Student: What is the target?

Tutor: A cysteine-rich CPCC domain-containing protein from Bacillota, possibly just one domain of it.

Student: Here is its sequence: MKKRRKLYLPDNNCSNLSEETEVVGNAPCPCCEFFTIPNDGDALAYICPVCFWEIDFFIQSEKETSDQNHGLSLSGARNNYIKYGAVMPELKIYCRSPKESEFPRK

And here is the starting minibinder, with 91 residues: DRVERKFREFFERILERDERTERILEEMRRALRRDIELLRRASGPINEAVEFLFDDGLYMKLRARREKSGSAYLILIVVKDGKIYNLLIKV

Modelled complex:
């Protein structure tokens, strides 16, 4: 089942072509665990900017393959992130380092 | 149409106005038209995506989605300079 969920947009009326948006993650990415995912994790199709995992609400376990992530499982993506810095090596160039505010605490 | 106009306005806010951007907009417009036709022609659930990977750090993904309930969406994600932009249009 699905819940009709808004994609989290960077800003309400983003009119800039190069202006940074104030999207603040408040939930951990399932892959890299940095707090990059907005809307308390309820962010269908959002891509983590650190590891490039796309949020997939349809997988039920770490071993289940994700159609939204090229058939990669979450456990496979985690291993790849440790090894390559992204869920897939060819996606590394699109990733950024985590911000200080995105580091897990507590 | 309305959907194409929204996508063009979205890209114009994110990308610089140059010849490369015009080629990108044309490619995305073709992909968008295919997705609109897919959502109109096919019955049942749809979850199809196409990615555009550029060697200068620009990434784009266009997804056509129809859920079992019949709700249909076009979802565009653009990643540029570590920033994520997305646009969702209910169809």
């Amino acid at each position: 089942m699905k819940k009709r969920r808004k994609l989290y947009l960077p800003d309400n009326n983003c009119s800039n072509l190069s202006e940074e948006t104030e999207v603040v993650g408040n939930a951990p990415c399932p892959c890299c665990e940095f707090f990059t995912i907005p809307n308390d994790g309820d962010a269908l199709a959002y891509i983590c900017p650190v590891c490039f995992w796309e949020i997939d609400f349809f997988i039920q376990s770490e071993k289940e393959t994700s159609d939204q992530n090229h058939g990669l499982s979450l456990s496979g993506a985690r291993n790849n992130y440790i090894k390559y810095g992204a869920v897939m090596p060819e996606l590394k160039i699109y990733c950024r380092s985590p911000k200080e505010s995105e580091f897990p605490r507590k | 149409d309305r959907v194409e106009r929204k996508f063009r306005e979205f890209f114009e806010r994110i990308l610089e106005r140059d010849e490369r951007t015009e080629r990108i907009l044309e490619e995305m417009r073709r992909a968008l038209r295919r997705d609109i036709e897919l959502l109109r022609r096919a019955s049942g659930p749809i979850n199809e995506a196409v990615e555009f990977l550029f060697d200068d750090g620009l990434y784009m993904k266009l997804r056509a989605r129809r859920e079992k309930s019949g709700s249909a969406y076009l979802i565009l994600i653009v990643v540029k300079d570590g920033k994520i932009y997305n646009l969702l249009i209910k169809v």

Where do they meet?

Tutor: The binder's strands lie against the target's A45, Y46, I47, F52 and E54, its helical L91 and Y94, and nearby loops. All structures and binding effects here are a model's informed guesses rather than measurements.

Student: Binder K90, in strand 4, has no stable contact. Is binding preserved, improved or reduced following K90I?

Tutor: Preserved, in the prediction. Isoleucine finds no partner either, and the starting binder remains our working design.

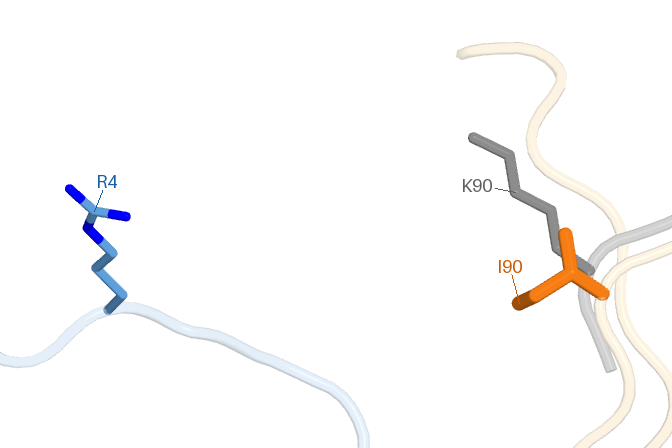
K90I near target R4, with the old side chain gray, the new one orange and target residues blue. Dashes in these pictures mark polar contacts in a single prediction; the description keeps to bonds found in a majority of the models.

Student: N86, on the same strand, also lacks a steady partner. What does N86S do?

Tutor: Nothing notable; modelled binding holds steady. Serine is equally unengaged, so we keep asparagine.

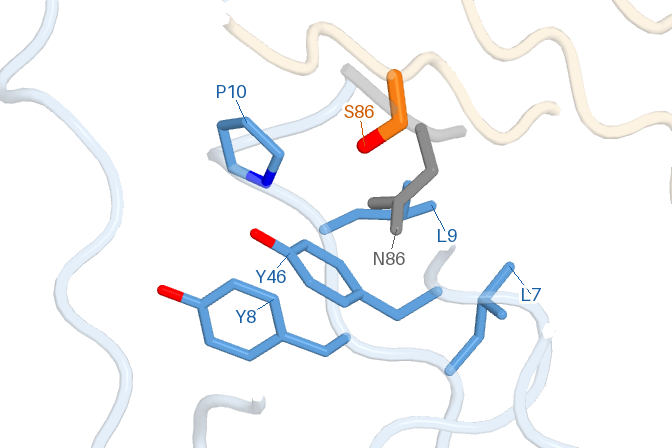
N86S with target L7, Y8, L9, P10 and Y46.

Student: In strand 3, V79 rests against target F52, while L87 in strand 4 is free. Does V79L+L87W leave affinity intact?

Tutor: No, predicted affinity drops. L79 adds target Y94 and W87 grazes S18, but the binder moves, perhaps to accommodate the bulk.

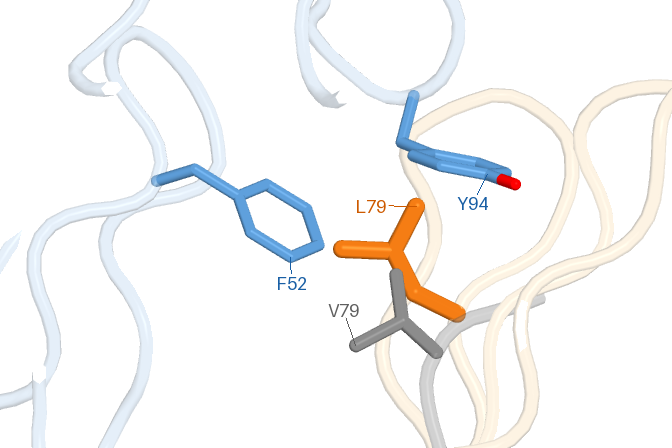
V79L with target F52 and Y94.

Student: E67 in strand 2 has no lasting contact, and Y85 in strand 4 brushes target E19 and T21. How does E67K+Y85N fare?

Tutor: Predicted binding is reduced. K67 finds nothing and N85 only skims target S18. Binder G82 loses its backbone hydrogen bond to target R96, which may explain the decline.

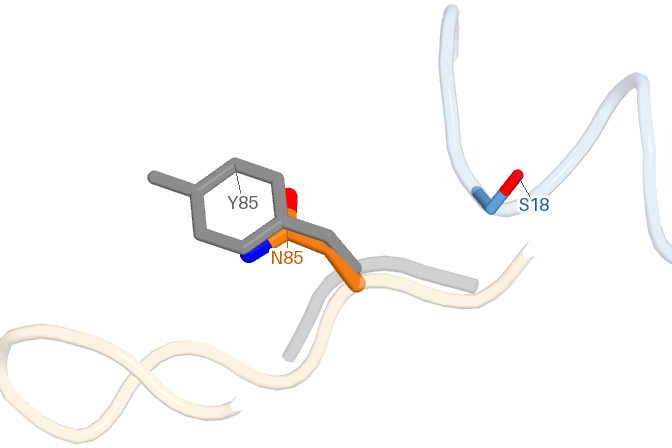
Y85N near target S18, with the old binder laid onto the new pose.

Student: E12 in helix 1 is unengaged, and E51 in strand 1 hydrogen-bonds to target H70. What does E12K+E51K do?

Tutor: It greatly weakens predicted binding, and the binder cannot be placed reliably. Lysine cannot accept a hydrogen bond as glutamate can, though either charge reversal could be responsible.

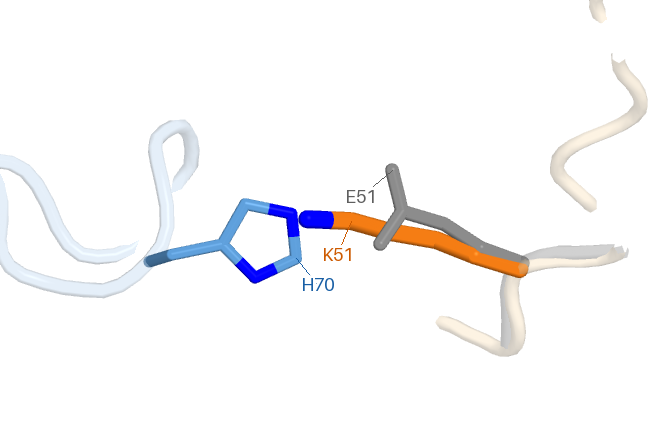
E51K near target H70, with the variant laid onto the earlier design's pose.

Student: E51Q+I75L changes that H70 partner along with a strand 3 residue that grazes target A45. Is affinity intact?

Tutor: No, it is expected to fall. Q51 touches H70 without the hydrogen bond, L75 still only grazes A45, and binder Y59 leaves target I47. The negative charge at 51 may matter.

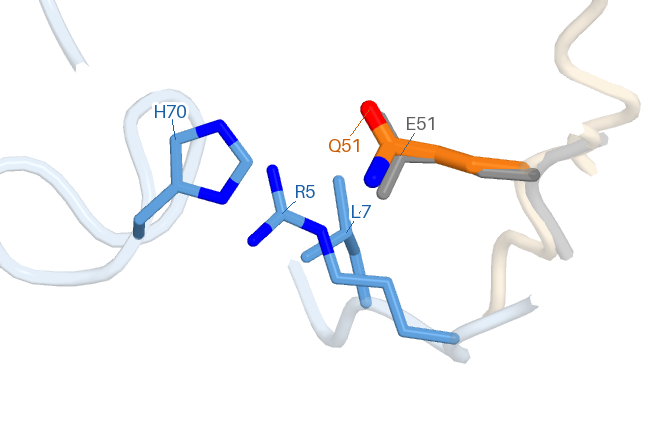
E51Q with target R5, L7 and H70, the old binder laid onto the new pose.

Student: I84, in strand 4, sits against target Y46 and P49. Does I84T preserve, improve or reduce binding?

Tutor: It improves predicted binding, giving a new working design. Threonine keeps Y46 and hydrogen-bonds to the target's I47 backbone, while binder R65 gains a bond to target Q68. A similarly branched side chain with a hydroxyl probably suits this exposed backbone.

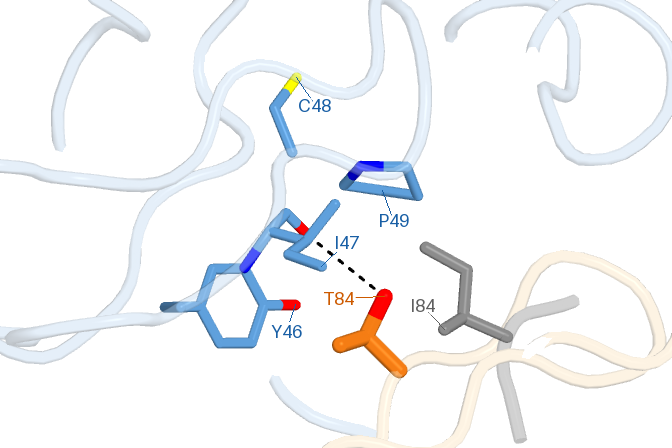
I84T with target Y46, I47, C48 and P49.

Student: E51 now pairs with target R4 as well as H70, and V79 still meets F52. What does E51R+V79F do?

Tutor: Modelled binding weakens sharply. R51 touches H70 but loses both polar bonds. F79 reaches target I47, P49 and F52, yet binder Y59, I77 and G82 each lose a contact. Both charge reversal and crowding are plausible causes.

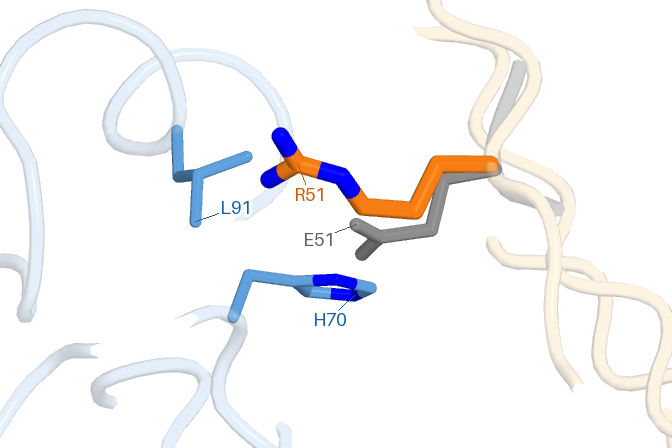
E51R with target H70 and L91, the old binder laid onto the new pose.

Student: Loop residue D55 lightly touches target I93. Does affinity survive D55G?

Tutor: Computed affinity drops. Glycine skims I93 and Y94, while binder R63 and R65 lose target Q68. A more flexible loop may position the neighboring strand less well.

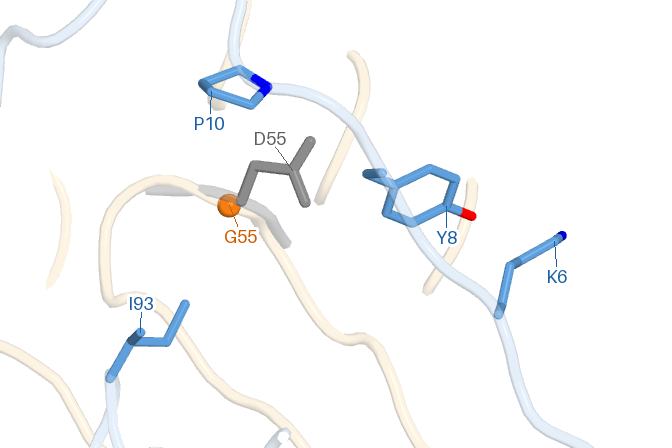
D55G with target K6, Y8, P10 and I93.

Student: In strand 1, L53 contacts target R5 and Y94, and F54 contacts L7, L9 and Y94. Loop residue D56 is free, and R65 in strand 2 meets target F58 and Q68. What follows from L53P+F54Y+D56N+R65I?

Tutor: Predicted binding is about the same, so the working design stays. P53 and Y54 retain only Y94, proline having no backbone NH to donate, and N56 and I65 lack partners. Binder Y73 gains target L7, perhaps partly compensating.

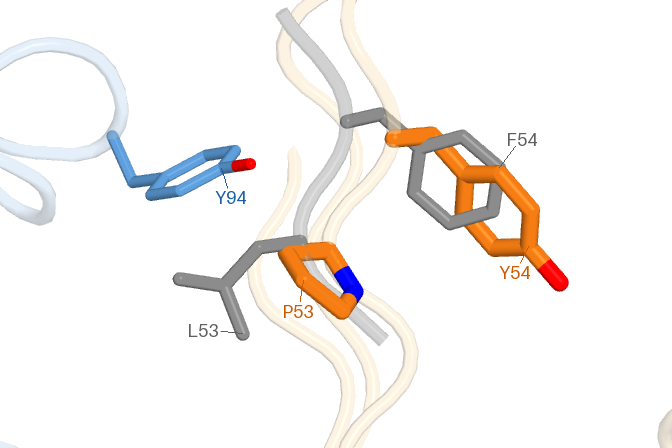
L53P and F54Y with target Y94, the old binder laid onto the new pose.

Student: I14 in helix 1 is unengaged, A49 in strand 1 brushes target K2, and V79 meets F52. What does I14N+A49E+V79M do?

Tutor: It weakens binding in the model. N14 stays unengaged, E49 grazes target H70, and M79 spreads over I47, P49 and F52, while binder R65 loses its Q68 bond. Every enlargement at 79 has accompanied a decline, though always alongside other changes.

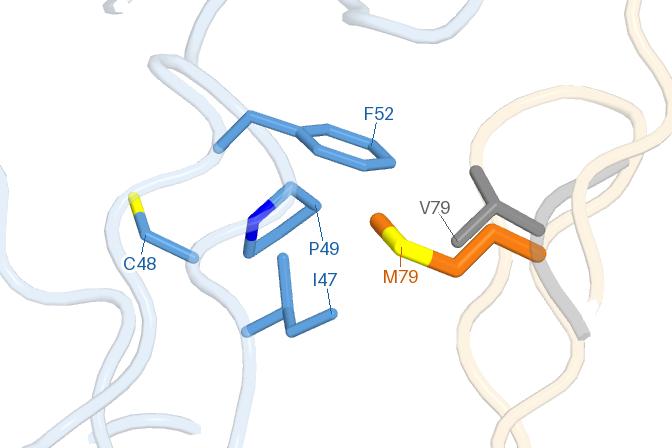
V79M with target I47, C48, P49 and F52, the old binder laid onto the new pose.

Student: Helical R13 skims target S18, E19 and E20, loop residue D18 skims N12, and G57 in strand 2 skims I93 and Y94. I77 in strand 3 lies against A45 and I47. Is affinity intact after R13H+D18L+G57R+I77L?

Tutor: No, predicted affinity falls. H13 and L18 have no partners, and L77 loses A45. R57 bonds to the target backbone at I93 and C95, but that apparently isn't enough; no single cause stands out.

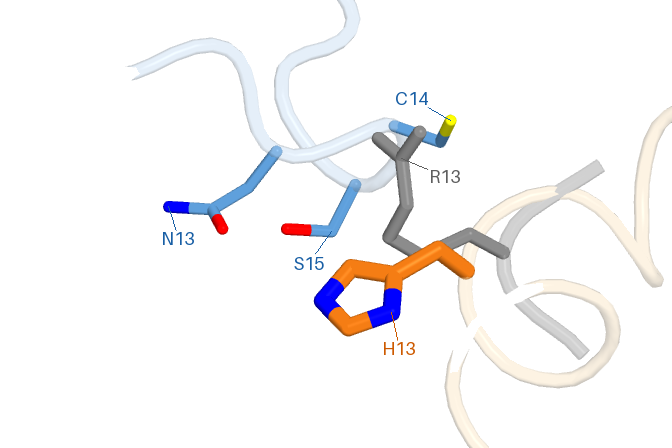
R13H near target N13, C14 and S15, with the old binder laid onto the new pose.

Student: In strand 2, L58 grazes target Y94 and E67 now grazes F58; I77 still meets A45 and I47. How does binding respond to L58V+E67F+I77N?

Tutor: It is predicted to improve, and all three are carried forward. V58 remains peripheral, F67 settles against target L7 and F58, and N77 keeps I47 while hydrogen-bonding to the A45 backbone. Aromatic packing and backbone bonding may both contribute.

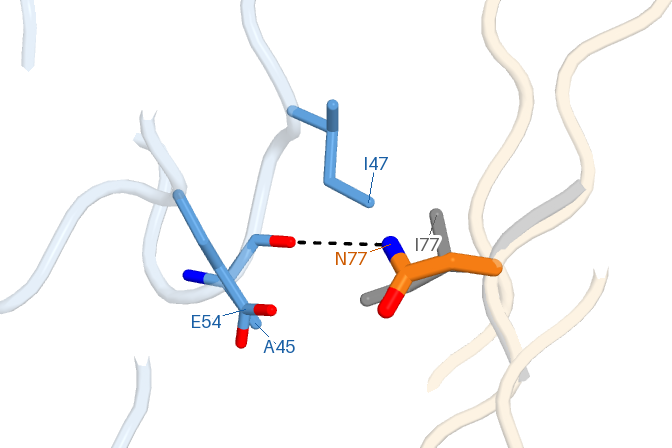
I77N with target A45, I47 and E54, the old binder laid onto the new pose.

Student: V58 brushes target Y94, and N86 now makes a backbone hydrogen bond to target S18. What does V58M+N86Q do?

Tutor: It strengthens modelled binding, making this the working design. M58 still only brushes Y94, but Q86 bonds to the target's L44 backbone, plausibly through its longer reach. Binder K61 and R63 also gain bonds to the backbone of target Q68.

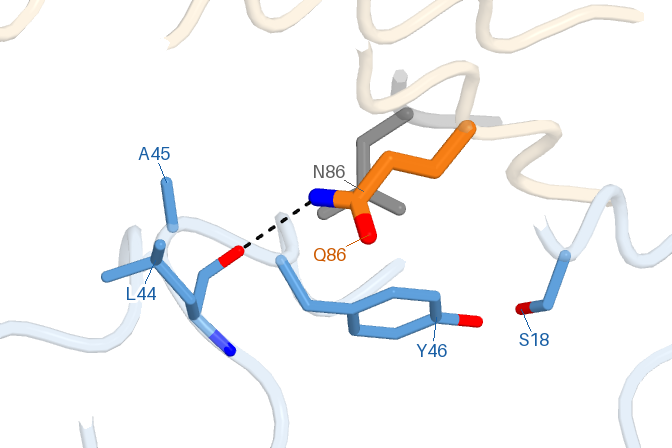
N86Q with target S18, L44, A45 and Y46.

Student: L53 rests on target Y94, with M58 at its fringe. Does L53I+M58D leave affinity intact?

Tutor: No, expected affinity drops. Both keep their Y94 contacts, but binder Y59 loses target L91 and T84 loses its I47 bond. Aspartate, a poor strand former, may unsettle the sheet.

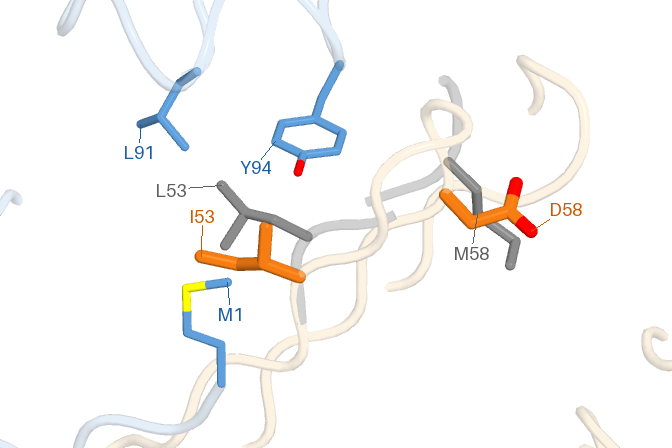
L53I and M58D with target M1, L91 and Y94.

Student: M58 skims target Y94, R65 meets F58 and Q68, I75 now lies against L44 and A45, and K83 in strand 4 grazes E22. Is binding preserved, improved or reduced following M58V+R65I+I75P+K83E?

Tutor: Improved, by prediction, and all four stay. V58 and P75 keep those contacts, I65 nestles against target L44 and F58, and binder N47 takes up the Q68 bond. E83 forms salt bridges with target R96 and K99. Matching those positive charges probably helps, though its share isn't isolated.

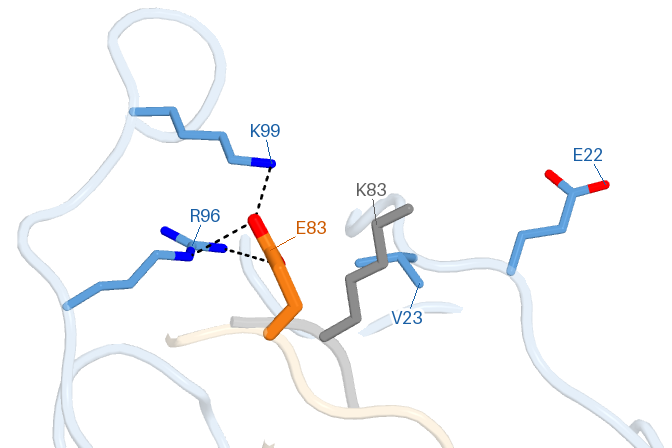
K83E with target E22, V23, R96 and K99.

Student: Which design is best overall?

Tutor: That last one, with a confidently modelled interface and far better predicted binding than the start. It carries L58V+R65I+E67F+I75P+I77N+K83E+T84's precursor change I84T+N86Q: DRVERKFREFFERILERDERTERILEEMRRALRRDIELLRRASGPINEAVEFLFDDGVYMKLRAIRFKSGSAYLPLNVVKDGETYQLLIKV

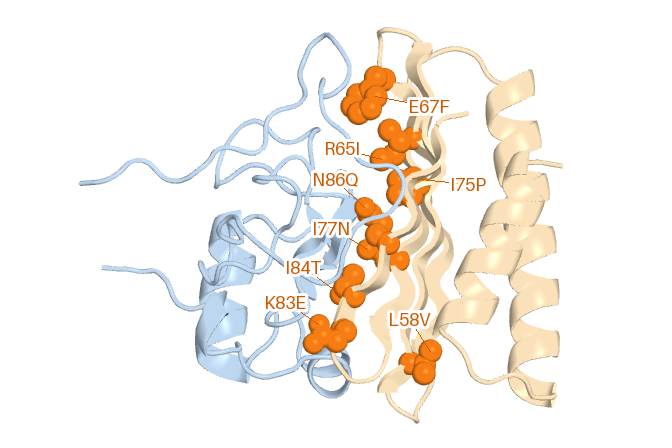
The final complex, target pale blue and binder pale orange, with side chains that differ from the start as orange spheres.

Student: What does this target want from a binder?

Tutor: The predictions favor polar side chains that bond to the target backbone from L44 to I47: binder T84, which helped on its own, with N77 and Q86. They favor hydrophobic cover from binder L53 on target Y94, Y59 on I47, F52, L91 and Y94, compact V79 on F52, and I65, F67 and P75 around L44. Charges should be complementary, with binder K61 and R63 facing target E54, and E83 facing R96 and K99. Keep the binder's E51 bond to target H70 and its backbone bonds from F54 to Y94 and G82 to R96.

The predictions disfavor glycine at binder position 55. With less certainty, since other changes came along, they also argue against replacing E51, enlarging V79 or putting aspartate at 58.